User: What is the target, and where does the binder sit on it?

Advisor: It is uL23, a protein of the bacterial large ribosomal subunit. The site combines helices, strands and loops, with hydrophobic patches bordered by charged side chains.

User: Here is the target sequence: MKNDRRVLQLHLMTEKSNVLKEKNNSYVFKVAREANKLDVKKAVEKVFGVKVESVRTMIVPDKPKRQGRFEGRSTAWKKAVVKLKKGQQIGVFENV

And the starting design, an 86-residue minibinder: DIDNASPEELLRERTRITGLMIVGEAKERGSEEMLRRKLKIMAKEFVKNRKEKGLSKREALRIAREAFAEPELRGYYKEFIRLVNQ

In silico complex, binder last:
């Protein structure tokens, strides 16, 4: 991880992530592979000024495709599902 | 280290992540109207946030340039600044 500590890389807006937002007040991020749940919690709280209730992390394959000519694989990435405390939201990520 | 992030670093990261989300959503859904609407919301929040952090307009404009240096955001920089300066 570089000195700037870019824990949060991308916010995902998919049909599945929109359901999580509506049902569970949860937001989905692509995060640094080295980031743990605490790193993600701190980053979201500081960057967006919100309070986080819980974080779940998981490793996601980039794509389940047959590799071509290289023995290397598509880079797996780390996904974080971040649940905010009641009454918290990240306004720009809302549909309205 | 996020624990020691300056107000400038926090605004830059918020802007970068928000921009990547908006552009990514617009590409997935193919909606220019949604993109423009969300850029407008983002610009309003950017101005509010830089004022809350005590950052000057000049400092904030430099931060926006840095955040929009991301390859996916570069094409939207001028529109964002236009909205910020409204």
């Amino acid at each position: 991880m570089k000195n700037d500590r870019r824990v949060l890389q991308l916010h995902l807006m998919t049909e599945k992530s929109n359901v999580l937002k509506e049902k569970n007040n949860s937001y989905v991020f692509k995060v640094a592979r080295e980031a743990n749940k605490l790193d993600v919690k701190k980053a979201v709280e500081k960057v967006f000024g919100v309070k986080v209730e819980s974080v779940r992390t998981m490793i996601v394959p980039d794509k389940p495709k047959r590799q071509g000519r290289f023995e290397g694989r598509s880079t797996a990435w780390k996904k974080a599902v971040v649940k905010l405390k009641k009454g918290q939201q990240i306004g720009v990520f809302e549909n309205v | 280290d996020i624990d020691n992030a300056s107000p400038e670093e926090l605004l830059r990261e918020r802007t970068r992540i928000t921009g990547l989300m908006i552009v990514g959503e617009a590409k997935e859904r193919g909606s220019e109207e949604m993109l423009r609407r969300k850029l407008k919301i983002m610009a309003k929040e950017f101005v509010k946030n830089r004022k809350e952090k005590g950052l000057s307009k000049r400092e904030a404009l430099r931060i926006a340039r840095e955040a929009f240096a991301e390859p996916e955001l570069r094409g939207y920089y001028k529109e964002f600044i236009r909205l910020v300066n409204q």

How are edits judged?

Advisor: Nothing is measured in a lab: the structures and the effect of each edit are computed predictions. Each round is built on the best design so far and compared with it.

User: The first round puts glutamate in place of the binder's Asp1, phenylalanine in place of Leu10 and aspartate in place of Glu28. What happens?

Advisor: The modelled interaction gets weaker. Asp1, in the opening loop, and Glu28, in the first helix, only graze the target beforehand, while that helix's Leu10 rests on target Lys46 and Val47. A ring may fit poorly there, but the new placement is too uncertain to tell.

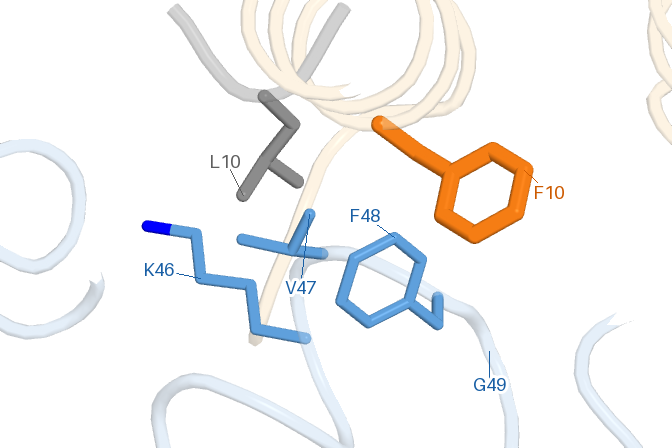
Phenylalanine (orange) in place of Leu10 (gray), near target Lys46 and Val47 (blue). Each close-up shows one of several predicted models, with close polar atoms joined by dashes; some don't hold up in repeat predictions, and the text doesn't count them.

User: What about glutamine in place of Glu13, leucine in place of Arg14 and phenylalanine in place of Ile17, all in the first helix?

Advisor: The modelled interaction gets much weaker, with no reliable placement. Originally, Glu13 forms a salt bridge with target Arg6, Arg14 hydrogen-bonds to the backbone of target Val47 and Phe48, and Ile17 lies against target Leu8 and Phe48. Which change matters is unclear.

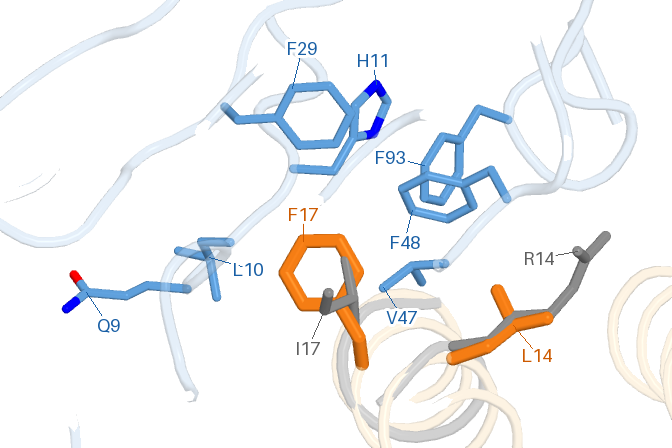
Phenylalanine in place of Ile17 and leucine in place of Arg14, near target Val47 and Phe48.

User: And tryptophan in place of both Arg14 and Glu25, with leucine in place of Lys38 in the second helix?

Advisor: This makes the modelled interaction stronger, and all three edits carry forward. Trp14 trades backbone hydrogen bonds for packing against target Phe48 and Val92. Trp25 extends the old contact with target Met13 to Thr14 and Val96. Leu38 gives up a hydrogen bond to target Glu94's backbone and meets Val96. Together they probably help by covering more hydrophobic surface.

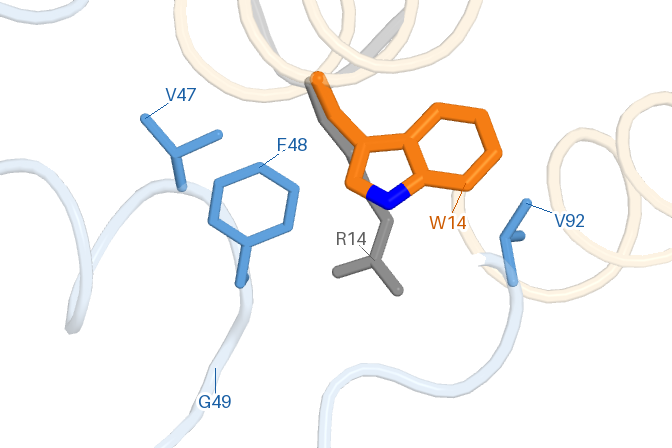
Tryptophan in place of Arg14, beside target Phe48 and Val92.

User: Next, proline in place of Glu45 in the second helix, and valine in place of Glu70 in a loop?

Advisor: The modelled interaction is essentially unchanged, so neither is kept. Glu45's contact with target Val92 disappears, as does Glu70's salt bridge with target Arg6. Both appear dispensable here.

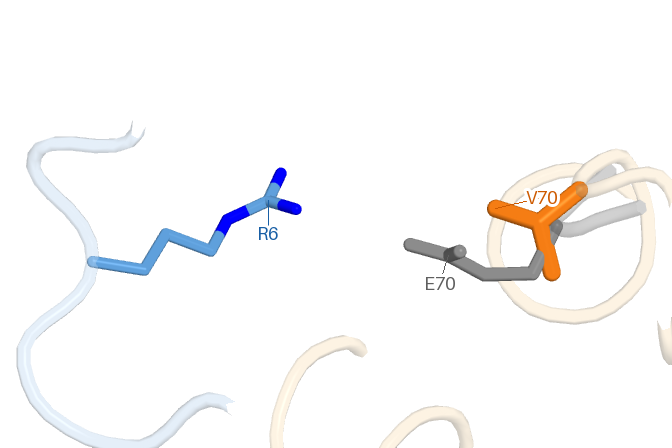
Valine in place of Glu70, with target Arg6.

User: How about glutamate in place of Asp1, with asparagine in place of Glu13?

Advisor: The modelled interaction becomes far weaker. Position 1 remains peripheral, but Asn13 loses the salt bridge to target Arg6 and hardly reaches Val47. The binder shifts, and its Ile2, Trp14 and Met21 each lose a contact. Asparagine may be too short for this spot.

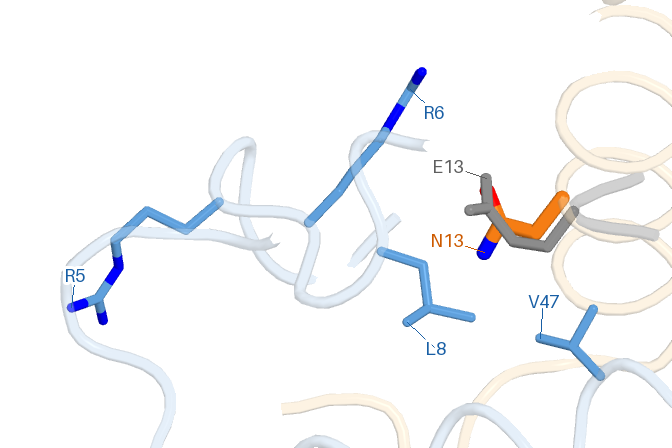
Asparagine in place of Glu13, near target Arg6 and Val47.

User: What does proline in place of Ile2 do, alongside isoleucine in place of Arg16 in the first helix?

Advisor: The pair leaves the modelled interaction weaker. Pro2 keeps target Lys42 and Ala43 but loses Lys46. Arg16, despite sitting near the like-charged target Arg6, hydrogen-bonds to the backbone of target Leu8 and Gln9. Isoleucine's side chain cannot, which plausibly costs more than the relieved repulsion gains.

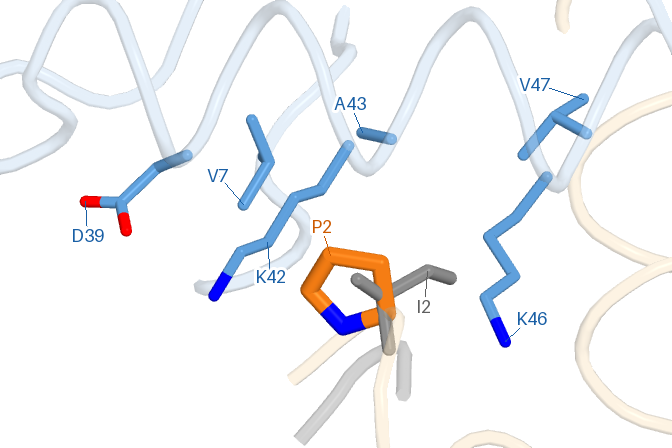
Proline in place of Ile2, near target Lys42, Ala43 and Lys46.

User: And leucine in place of Ile2, phenylalanine in place of Glu13 and arginine in place of Glu45?

Advisor: A weaker modelled interaction results. Leu2 holds only target Ala43, and Phe13 keeps target Val47 without the Arg6 salt bridge. Arg45 gains a salt bridge to target Glu94 and a hydrogen bond to Gly91's backbone, apparently too little to offset the losses.

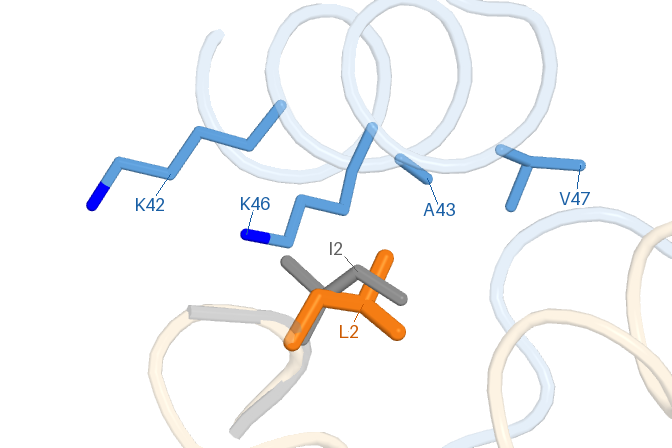
Leucine in place of Ile2, near target Lys42, Ala43 and Lys46.

User: What of lysine in place of Leu10 and isoleucine in place of Met21, both in the first helix?

Advisor: The modelled interaction is much weaker, and the binder has no dependable position. Met21 had been touching target His11, Met13, Phe93 and Val96. Lysine at 10 would bring a positive charge near target Lys46, a possible cause, though the edits cannot be separated.

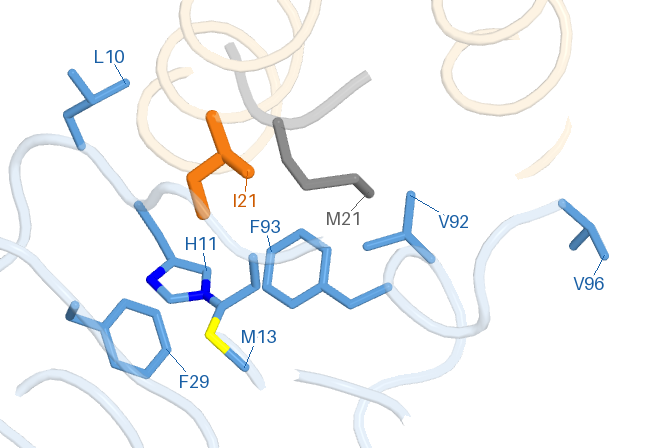
Isoleucine in place of Met21, near target His11, Met13 and Phe93.

User: Then aspartate in place of Glu9, also in that helix, and leucine in place of Ile17?

Advisor: The modelled interaction gets stronger, and both edits join the best design so far. Asp9 loses the salt bridge to target Arg5, while Leu17 keeps target Leu8 and Phe48 and adds Leu10. Leucine branches farther from the backbone, which may suit this hydrophobic patch and also favors a helix.

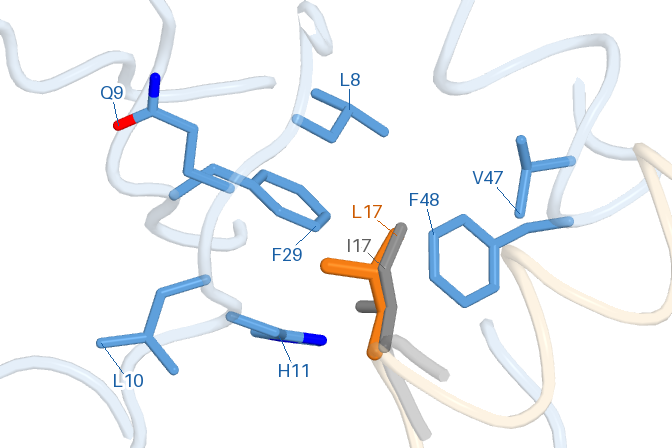
Leucine in place of Ile17, among target Leu8, Leu10 and Phe48.

User: How does glutamate in place of Trp14 fare, with phenylalanine in place of Leu38?

Advisor: They make the modelled interaction weaker. Glu14 keeps target Phe48 but loses Val47, while Phe38 adds target Phe93 to its Val96 contact. A charged side chain is probably a poor substitute for tryptophan's broad ring on this nonpolar surface.

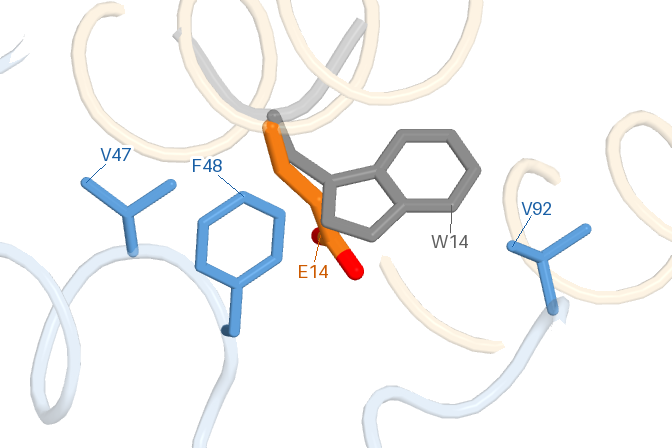
Glutamate in place of Trp14, near target Val47 and Phe48.

User: Suppose valine goes in place of Ile2, and tyrosine in place of both Leu17 and Trp25?

Advisor: The modelled interaction comes out weaker. Val2 loses target Ala43, Tyr17 exchanges target Leu10 for Val47, and Tyr25 exchanges target Thr14 for Asn18 and Phe93. The binder's second helix also loses packing. With gains and losses mixed, no single cause stands out.

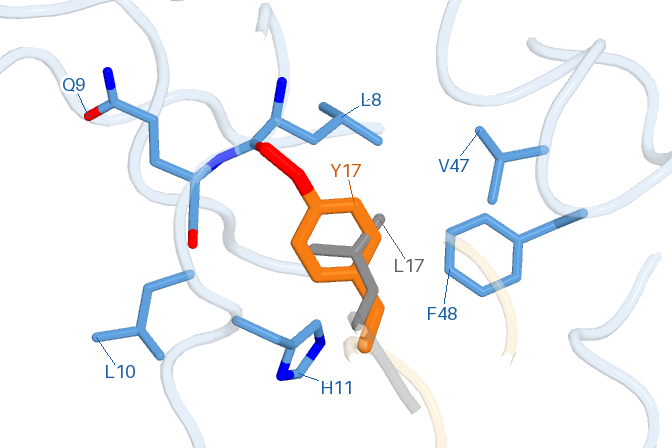
Tyrosine in place of Leu17, near target Leu8, Leu10, Val47 and Phe48.

User: What about arginine back in place of Trp14, with leucine in place of Met21?

Advisor: Here the modelled interaction gets weaker. Leu21 touches the same target residues as methionine. Arg14 regains a hydrogen bond to target Phe48's backbone but loses Val47, hinting that packing is worth more at this position.

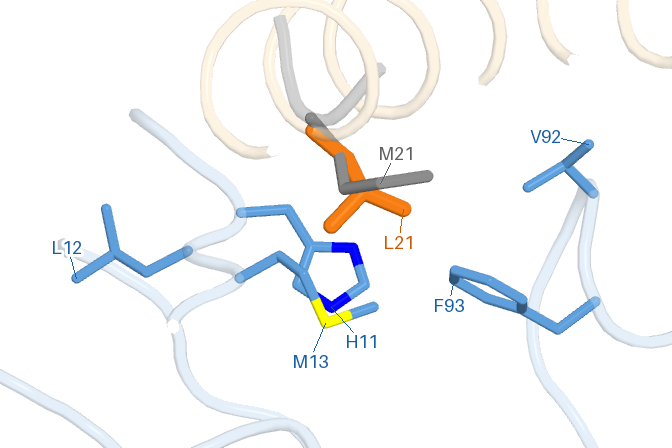
Leucine in place of Met21, beside target His11, Met13 and Phe93.

User: And isoleucine in place of Thr18 in the first helix, with glutamine in place of Met21?

Advisor: The result is a weaker modelled interaction. Ile18 adds target Phe48 and Phe93 to its Val92 contact. Gln21 hydrogen-bonds to target His11 but loses Met13. Placing a polar amide against target Phe93 may outweigh those gains.

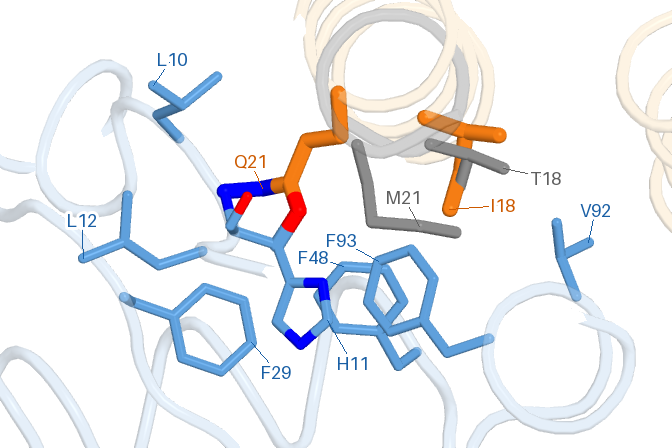
Glutamine in place of Met21 and isoleucine in place of Thr18, near target His11, Phe48 and Phe93.

User: Next, glutamine in place of Asp3 in the opening loop, tryptophan in place of Glu13 and asparagine in place of Trp25?

Advisor: The modelled interaction turns far weaker. Gln3 loses the salt bridge to target Lys42 and a backbone hydrogen bond to Lys46. Trp13 touches only target Val47, as glutamate does by now, and the small Asn25 loses target Thr14. Loosening both ends of the interface may explain the large drop.

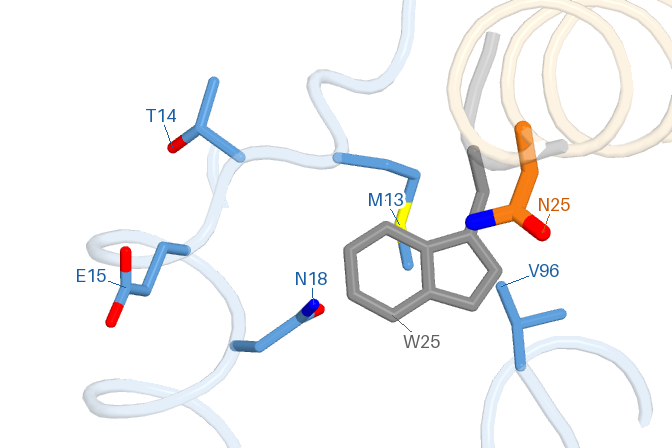
Asparagine in place of Trp25, near target Met13, Thr14 and Val96.

User: What happens with aspartate in place of Ile2 and isoleucine in place of Arg16?

Advisor: The modelled interaction gets weaker. Asp2 scarcely reaches target Lys46, and neighboring Asp3 loses its salt bridge to target Lys42. Ile16 again lacks the backbone hydrogen bonds. The target's lysines seem to serve position 2 as a packing surface more than as charge partners.

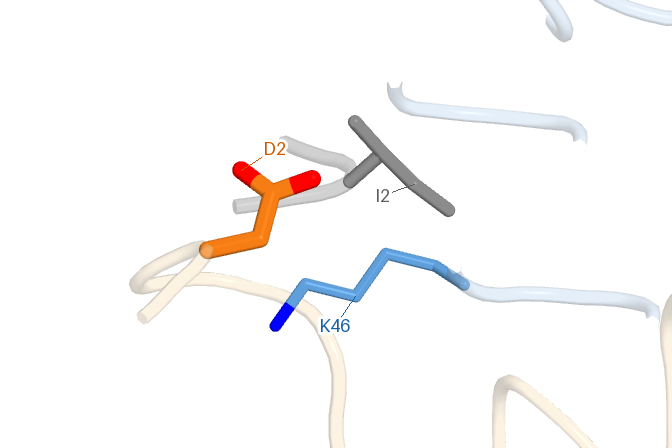
Aspartate in place of Ile2, near target Lys46, with the old binder laid onto the new pose.

User: And glutamate in place of Ile2, with isoleucine in place of both Leu17 and Met21?

Advisor: The modelled interaction is far weaker, with no trustworthy placement to inspect. The edits put a charge where Ile2 packs and reverse the earlier change at 17. Either could contribute, so Ile21's own effect stays unknown.

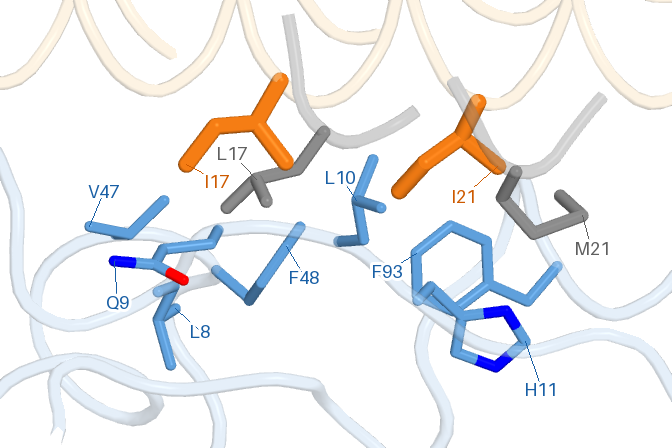
Isoleucine in place of Leu17 and Met21, near target Leu10, His11, Phe48 and Phe93.

User: How about glutamine in place of Glu13, isoleucine in place of Met21 and leucine in place of Glu45?

Advisor: The modelled interaction grows stronger, and all three are kept. Gln13 touches target Arg6 as well as Val47. Ile21 leaves target Met13 but adds Tyr27 and Phe48 to His11 and Phe93. Leu45 covers target Gly91 and Val92, and binder Arg29 gains a salt bridge to target Glu22. Better hydrophobic packing is a plausible reason. Gln13 and Ile21 both appear in earlier losing rounds, so the accompanying residues evidently matter.

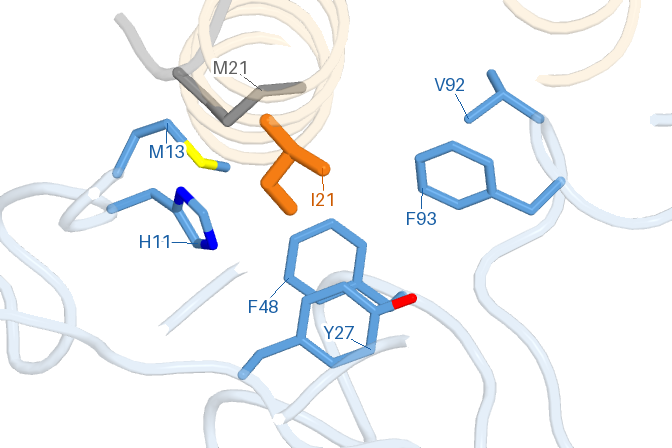
Isoleucine in place of Met21, among target His11, Tyr27, Phe48 and Phe93.

User: What about serine in place of Arg16, glycine in place of Leu17 and alanine in place of Glu28?

Advisor: This leaves the modelled interaction much weaker, and the binder shifts. Ser16 loses the hydrogen bonds to the target backbone, and Ala28 loses target Asn18. Leu17 had been nestled among target Leu8, Leu10, Phe29 and Phe48, whereas glycine only brushes Phe48. It probably leaves a cavity and loosens the helix.

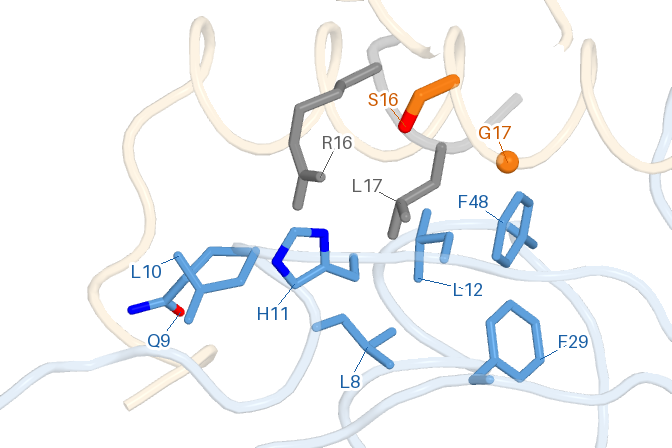
Glycine in place of Leu17 and serine in place of Arg16, near target Leu8, Gln9, Leu10 and Phe48.

User: Which design is best overall?

Advisor: The one carrying Asp9, Gln13, Trp14, Leu17, Ile21, Trp25, Leu38 and Leu45. Its modelled interaction is far stronger than the starting design's, and its interface is confidently predicted.

Its sequence is: DIDNASPEDLLRQWTRLTGLIIVGWAKERGSEEMLRRLLKIMAKLFVKNRKEKGLSKREALRIAREAFAEPELRGYYKEFIRLVNQ

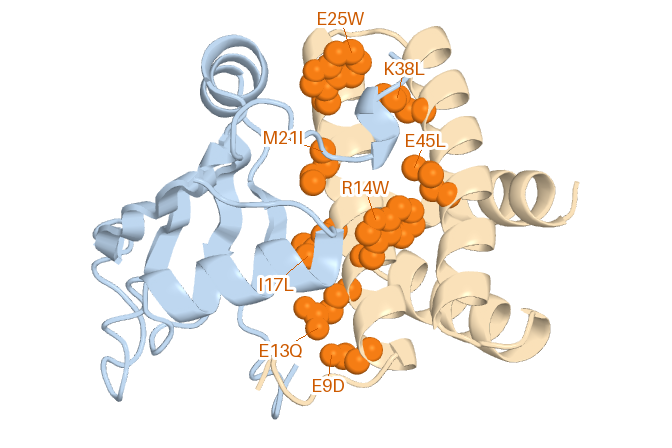
The final complex, with the target pale blue, the binder pale orange and the changed side chains as orange spheres.

User: So what does this target want from a binder?

Advisor: Since edits come in groups, each preference is an inference. The predictions favor a hydrophobic center around target Phe48, supplied by tryptophan at binder position 14, leucine at 17 and isoleucine at 21. Leucines at 38 and 45 cover target Val92, and tryptophan at 25 ends up against target Lys21 and Phe93.

Around that center, they favor keeping the binder's Ile2 and Leu10 against target Lys46, Asp3 paired with target Lys42, and Arg16 bonded to the backbone of target Leu8 and Gln9. At 13, glutamine or glutamate fits.

They disfavor charges at 2, 10 and 14, glycine or aromatic rings at 17, and asparagine at 13 or 25. Above all, they favor well-fitted hydrophobic packing, and an extra hydrogen bond or salt bridge does not appear to repay its loss.